# Side-chain recognition between a minibinder and a phosphopantetheine-binding protein

The target is a phosphopantetheine-binding protein from Actinomycetes.

Target sequence: MSVSTDELITEITGIVAEELGVSTEAVSPDADLRAVEGADSVKVLRVIARIERAHDVELEDEEVFGASTVREVAEVLQRALAETAAV

Starting binder sequence: SDVRTLIAFLLLVKKQEVRREITRLKDEGVPAEVLEKKVRESVEQIKKEMKEEIESQGIEDEKLKEPALNFVKRDAEFFEESMLRLVRSN

Predicted starting complex, target first:
Amino acid sequence: MSVSTDELITEITGIVAEELGVSTEAVSPDADLRAVEGADSVKVLRVIARIERAHDVELEDEEVFGASTVREVAEVLQRALAETAAV
Amino acid sequence: SDVRTLIAFLLLVKKQEVRREITRLKDEGVPAEVLEKKVRESVEQIKKEMKEEIESQGIEDEKLKEPALNFVKRDAEFFEESMLRLVRSN
């Protein structure tokens, strides 16, 4: 079994909080990442790059553009991890 | 990827230009109502220019084009809210 979505949400929340300089409590998994204090598109994309490095995956641009919440990013990541494991 | 990097960079530059101009006008004492109108107009211009740029890059794949345009629209909407808050504060 792959890593659970909840585990990925926890990890991604921590990365977002660190990148934006806020507490993890300020990052709701279901709220738009841009609503977080200090957020902008460059920082959101830096979060994605950190995730890609941490998991040695390359997320598809169309999925990255379509993911606006931590939960959605976690789902994109989970799919990418499942595809990598099938090799 | 190159596409996400280009879009993020262009948005950053365009937003910084608007923020700088609005701040200058506010410091000069321009009334908040005028600044609000200027913010809304500037954000619409950002959206227009970003759409033109996305289309000029030859992004014809609807699987990428549609999400990219939606990403820009949402980013611009959050920027607009931020700027409106700025112009309404003292």

None of these binders has been made or assayed; all structures and binding effects are computed predictions.

## Trial 1

F71Y adds a hydroxyl to the binder's Phe71, which lies in helix 3 against target Ser41 and Phe65. With F71Y introduced, the predicted affinity falls. Tyr71 keeps target Phe65 but trades Ser41 for Arg34, suggesting that the hydroxyl nudges the ring into a less favorable position. The starting design remains the current lead.

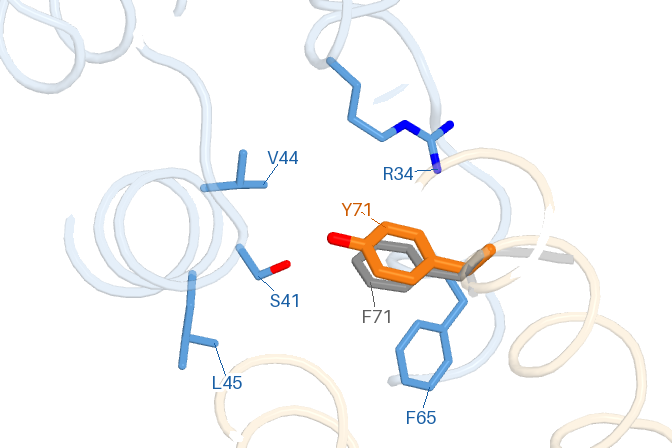
F71Y, with the old side chain in gray, the new one in orange, and target residues including Arg34, Ser41 and Phe65 in blue. Dashes in these pictures mark polar contacts in a single prediction; the text follows the consensus of the predictions, so the two can differ.

## Trial 2

A8F, S56A and F78L alter one position in each binder helix. Ala8 touches target Val42 and Leu45, Ser56 has no lasting target contact, and Phe78 covers target Asp32, Arg34 and Ala35. The computed outcome is a stabilized complex, and all three mutations enter the current lead.

Phe8 spreads over target Ser41, Val44, Leu45 and Phe65, while Leu78 retains Asp32 and Arg34. Burying more of the nonpolar patch plausibly outweighs a lost hydrogen bond from binder Asp75 to target Ser41, although this trial cannot apportion the credit.

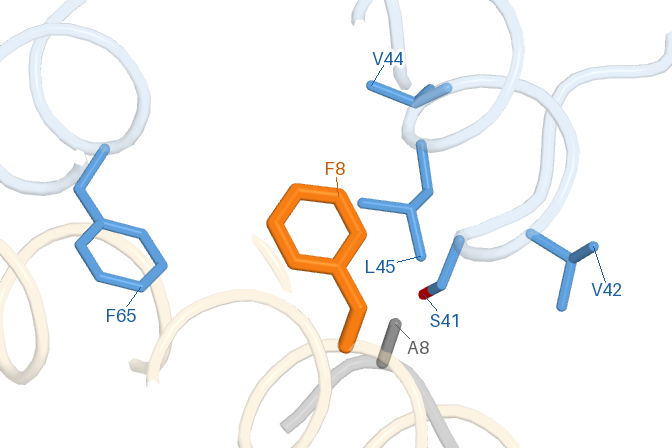
A8F beside target Ser41, Val42, Val44, Leu45 and Phe65.

## Trial 3

V3H, L12H and D75E replace binder Val3, which rests on target Phe65, Leu12, on target Val42, and Asp75, salt-bridged to target Arg34. In the model, this variant looks like a far worse binder than the current lead.

His3 only grazes target Asp61 and Phe65, His12 meets Asp40 and Val42, and Glu75 keeps the salt bridge while adding a hydrogen bond to Ser41. Poorer nonpolar cover of Phe65 is one possible cause.

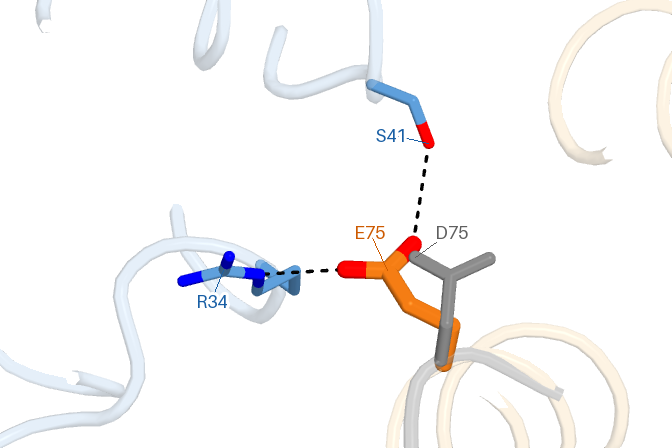
D75E with target Arg34 and Ser41.

## Trial 4

L12Y alone changes the helix 1 leucine that touches target Val42. Following L12Y, the complex is predicted to be more stable, and the mutation is carried forward.

Tyr12 holds on to Val42 and extends to target Asp40. Its ring and polar tip probably suit this boundary between nonpolar and charged surface. Histidine reaches the same residues in trial 3, but the accompanying mutations obscure its effect.

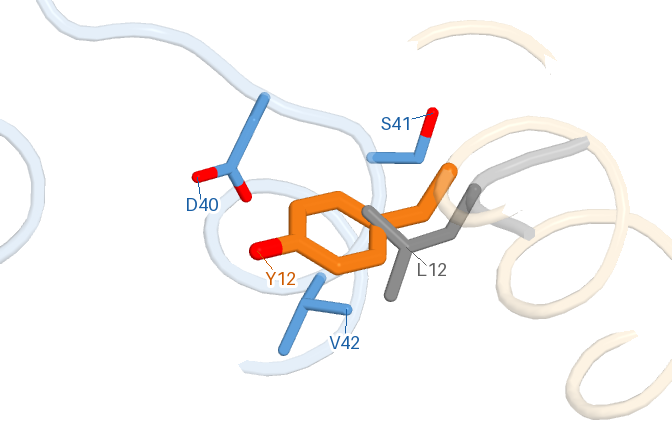
L12Y with target Asp40, Ser41 and Val42.

## Trial 5

Q16D places a negative charge at binder Gln16, a helix 1 residue with no persistent target contact. With Q16D in place, the binder is expected to bind about as well as before. Asp16 also stays clear of the target, which probably explains the indifference. The current lead keeps Gln16.

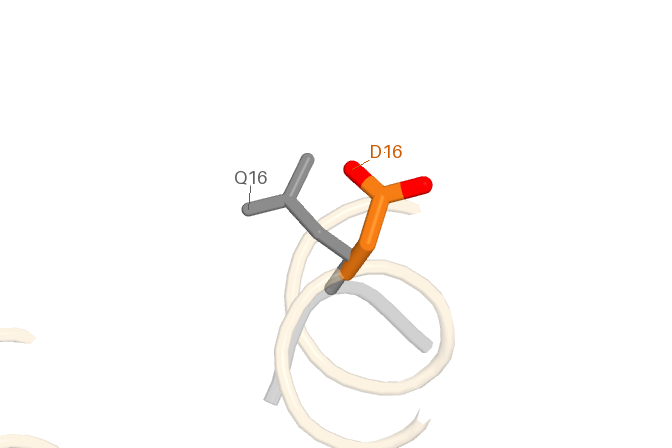
Q16D, with no target residue near enough to draw.

## Trial 6

L11D, L64F and L78I replace three binder leucines. Leu11 skims target Ser41; in helix 3, Leu64 lies across target Asp61, Glu62 and Phe65, and Leu78 across Asp32 and Arg34. With these mutations introduced, the computed affinity falls sharply.

Asp11 hydrogen-bonds to Ser41, but binder Lys15 loses its own bond to that serine. Phe64 gives up Glu62, Ile78 adds target Ala35, and binder Val3 leaves Phe65. The cost of stripping water from the aspartate and the disturbed packing near Phe65 may both contribute.

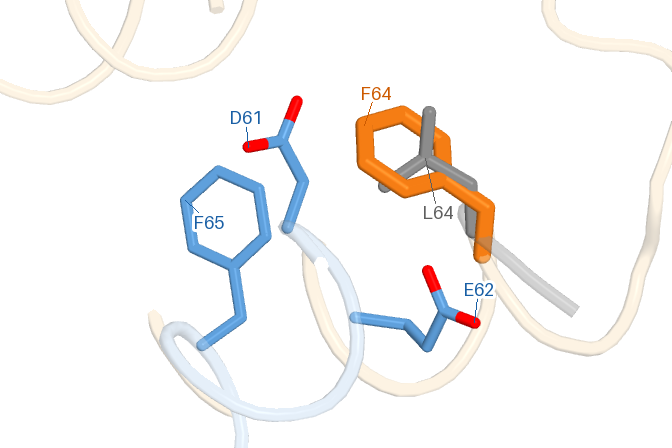
L64F beside target Asp61, Glu62 and Phe65.

## Trial 7

F8T and P67N put polar residues in place of binder Phe8, which covers target Ser41, Val44, Leu45 and Phe65, and binder Pro67, which touches target Glu62. The predicted outcome is a greatly destabilized complex.

The binder can no longer be placed reliably, so its new contacts are unknown. Losing the ring probably costs nonpolar packing, but the starting design docks with only alanine there, so threonine's polarity or P67N may also matter.

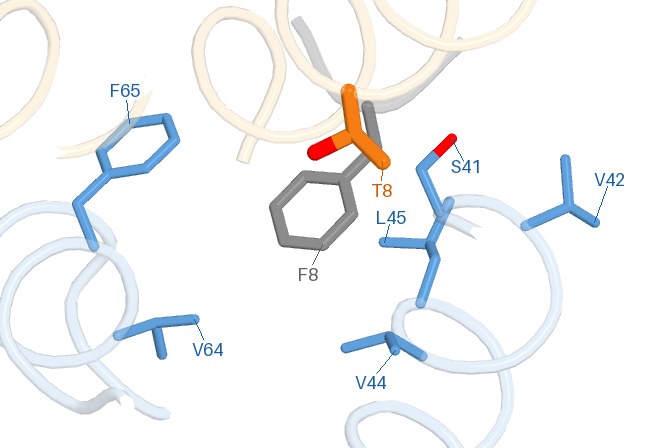
F8T among target residues including Val44, Leu45 and Phe65.

## Trial 8

R4Y, F8K and K63R come together. Binder Arg4, in helix 1, forms salt bridges with target Glu52 and Asp61, hydrogen-bonds to the Leu59 backbone, and lies along Leu45 and Val64. Binder Phe8 covers the nonpolar patch, and Lys63 touches target Glu62. The variant is predicted to be a much worse binder than the current lead.

No dependable binding geometry emerges. Tyrosine cannot reproduce arginine's ion pairs, and Lys8 would bring charge onto a greasy surface; either could account for the loss.

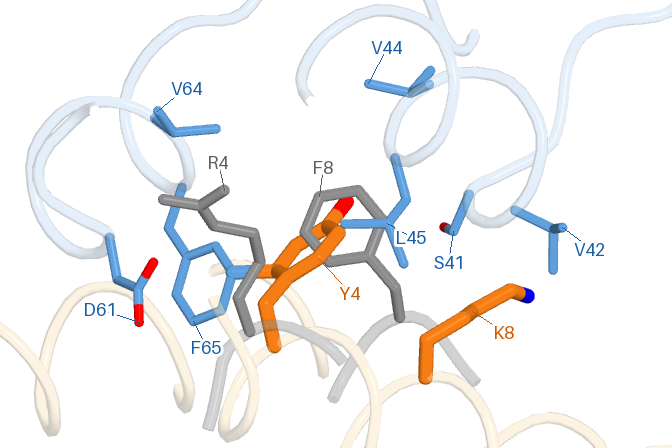
R4Y and F8K with target residues including Leu45, Asp61, Val64 and Phe65.

## Trial 9

S1T, Y12D and D75A affect binder Ser1, hydrogen-bonded to target Asp61, Tyr12, against target Asp40 and Val42, and Asp75, paired with target Arg34. Following these mutations, the modelled complex is far less stable.

Thr1 bonds to Asp61 through backbone, Asp12 touches only target Ser41, and Ala75 hardly reaches Arg34. The likely costs are lost ring packing, a lost salt bridge and a carboxylate placed near Asp40.

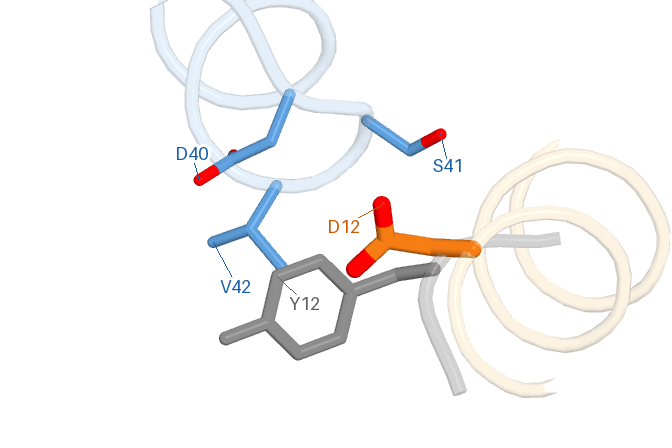
Y12D with target Asp40, Ser41 and Val42.

## Trial 10

I7L and F71W change two binder residues that lean on target Phe65; Phe71 also touches target Arg34 and makes a backbone hydrogen bond with it. With both in place, the binder is expected to bind less well.

Leu7 and Trp71 keep the same partners, so their own contacts do not explain the decline. Elsewhere, binder Asp75 loses its salt bridge to Arg34 and binder Pro67 leaves target Glu62, perhaps because the larger indole displaces helix 3.

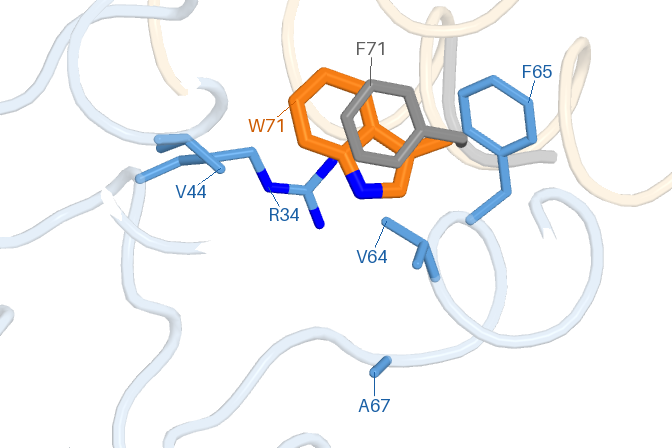
F71W with target residues including Arg34, Val44, Val64 and Phe65.

## Trial 11

R4L, L64K and D75Y replace binder Arg4, paired with target Glu52 and Asp61, Leu64, lying on target Asp61, Glu62 and Phe65, and Asp75, paired with target Arg34. With the three introduced, the predicted affinity drops steeply.

The model offers no trustworthy arrangement of the complex. Removing salt bridges from both contacting helices is a plausible cause, and lysine may be a poor neighbor for Phe65 despite the nearby acids.

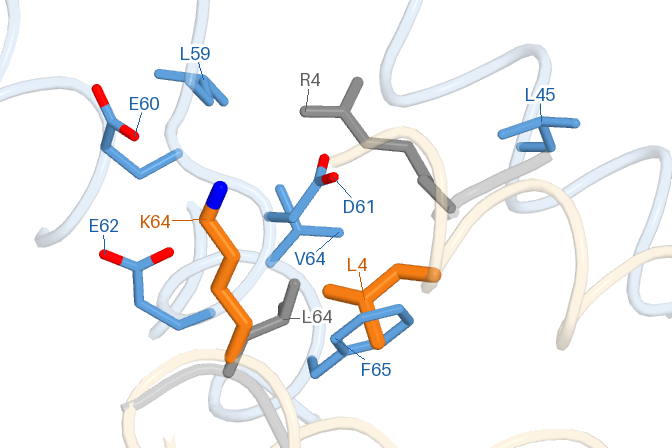
R4L and L64K, laid onto the earlier design's pose, near target Leu45, Asp61, Glu62 and Phe65.

## Trial 12

L11N and F71D change binder Leu11, in glancing contact with target Ser41, and Phe71, set against target Arg34 and Phe65. The computed outcome is a severe destabilization.

The binder's position is too uncertain for contacts to be read. Aspartate could in principle pair with Arg34, but it offers Phe65 no nonpolar face. That seems the likelier problem, though L11N is not tried alone.

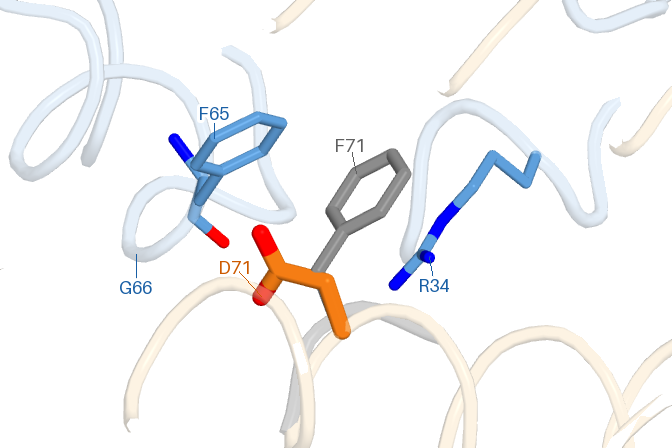
F71D, laid onto the earlier design's pose, with target Arg34, Phe65 and Gly66.

## Trial 13

V3Y, L64Y and P67V involve binder Val3, on target Phe65, Leu64, on target Asp61, Glu62 and Phe65, and Pro67, on Glu62. As modelled, the variant looks like a worse binder than the current lead.

Tyr64 adds a hydrogen bond to target Asp61 and Val67 reaches Phe65, but Tyr3 finds no lasting partner. Binder Arg4 also leaves target Val64, and the binder's own Asp61 approaches the like-charged target Glu62. These costs apparently exceed the gains.

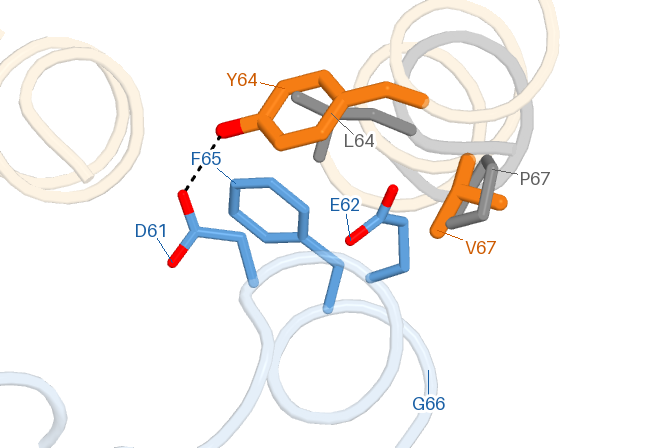
L64Y and P67V beside target Asp61, Glu62 and Phe65.

## Trial 14

P67A and R74T both lie in helix 3. Binder Pro67 touches target Glu62, while Arg74 forms a salt bridge with target Asp32 and lies against the like-charged Arg34. Following these mutations, the complex is predicted to be more stable, and both join the current lead.

Ala67 still touches Glu62, although binder Asp61 moves near that acid. Thr74 gives up the salt bridge and hydrogen-bonds to Arg34. Relief of repulsion between the arginines may help, as may removing a proline from a helix; the effects cannot be separated.

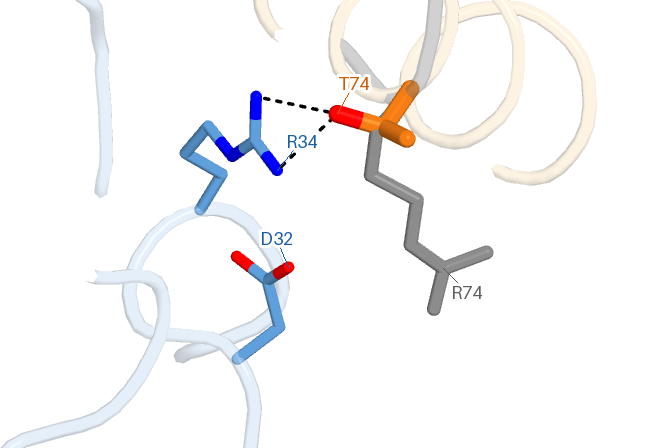
R74T with target Asp32 and Arg34.

## Trial 15

V3K and A68W enlarge binder Val3 and Ala68, both in contact with target Phe65. With the pair in place, the binder is expected to bind far worse.

No credible docking is found. Tryptophan probably overfills the space that alanine occupies, and lysine would exchange a nonpolar contact for a charge.

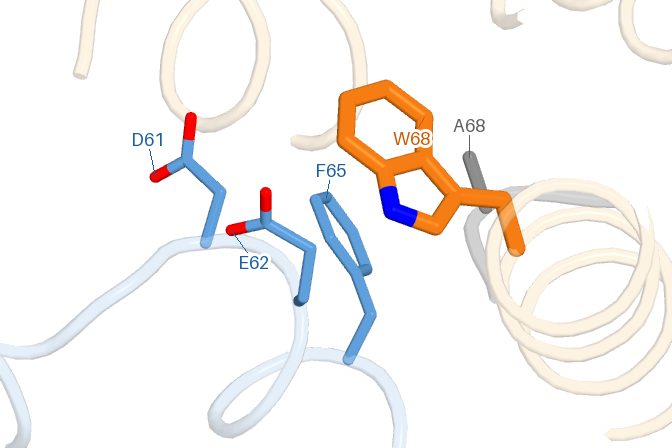
A68W near target Asp61, Glu62 and Phe65.

## Trial 16

L78F restores the original phenylalanine at binder Leu78, which touches target Asp32 and Arg34. With L78F introduced, the predicted affinity falls by a wide margin.

Phe78 regains target Ala35, but binder Phe71 and Thr74 lose their hydrogen bonds to Arg34, and Phe71 no longer rests against it. The larger ring seems to disrupt the network around that arginine. This single mutation shows that the predictions prefer leucine here, at least in this background.

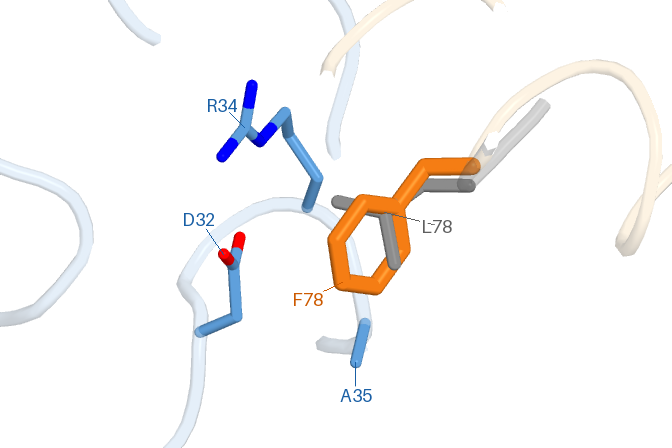
L78F with target Asp32, Arg34 and Ala35.

## The resulting design

The best design is that of trial 14, carrying A8F, L12Y, S56A, P67A, R74T and F78L. It is predicted to bind far better than the starting design, through a confidently modelled interface.

Final binder sequence: SDVRTLIFFLLYVKKQEVRREITRLKDEGVPAEVLEKKVRESVEQIKKEMKEEIEAQGIEDEKLKEAALNFVKTDAELFEESMLRLVRSN

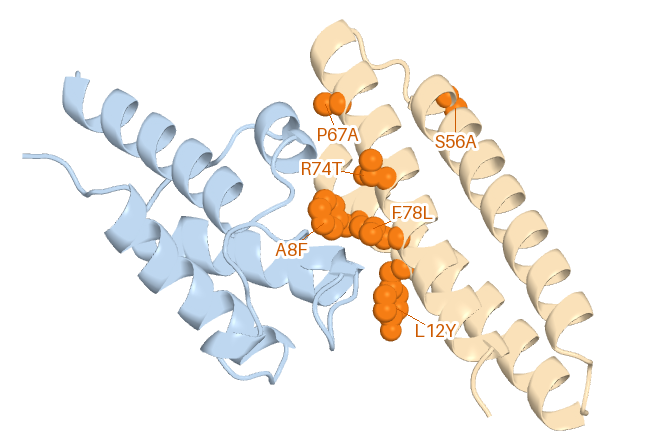
The final complex, with the target in pale blue, the binder in pale orange, and side chains that differ from the start as orange spheres.

## What the target asks of a binder

The predictions favor a close nonpolar fit around target Phe65, supplied by binder Val3, Ile7 and Phe8 from helix 1 and Leu64, Ala68 and Phe71 from helix 3. Phe8 extends this cover to target Val44 and Leu45. Binder Tyr12, the only mutation to improve the prediction on its own, spans target Asp40 and Val42.

Around this core, the favored design matches the target's polar groups. Binder Arg4 pairs with target Glu52 and Asp61, while Ser1 and Lys15 hydrogen-bond to target Asp61 and Ser41, respectively. Target Arg34 is met by binder Phe71, a small neutral hydrogen-bonding residue at 74, an acid at 75 and leucine at 78.

Single mutations argue against tyrosine at 71 and phenylalanine at 78. With less certainty, combined mutations argue against polar or charged residues in the nonpolar core, extra bulk at 3, 64, 68 or 71, and loss of the salt bridges at 4 and 75. In these predictions, a new contact helps only if it is worth more than those it displaces.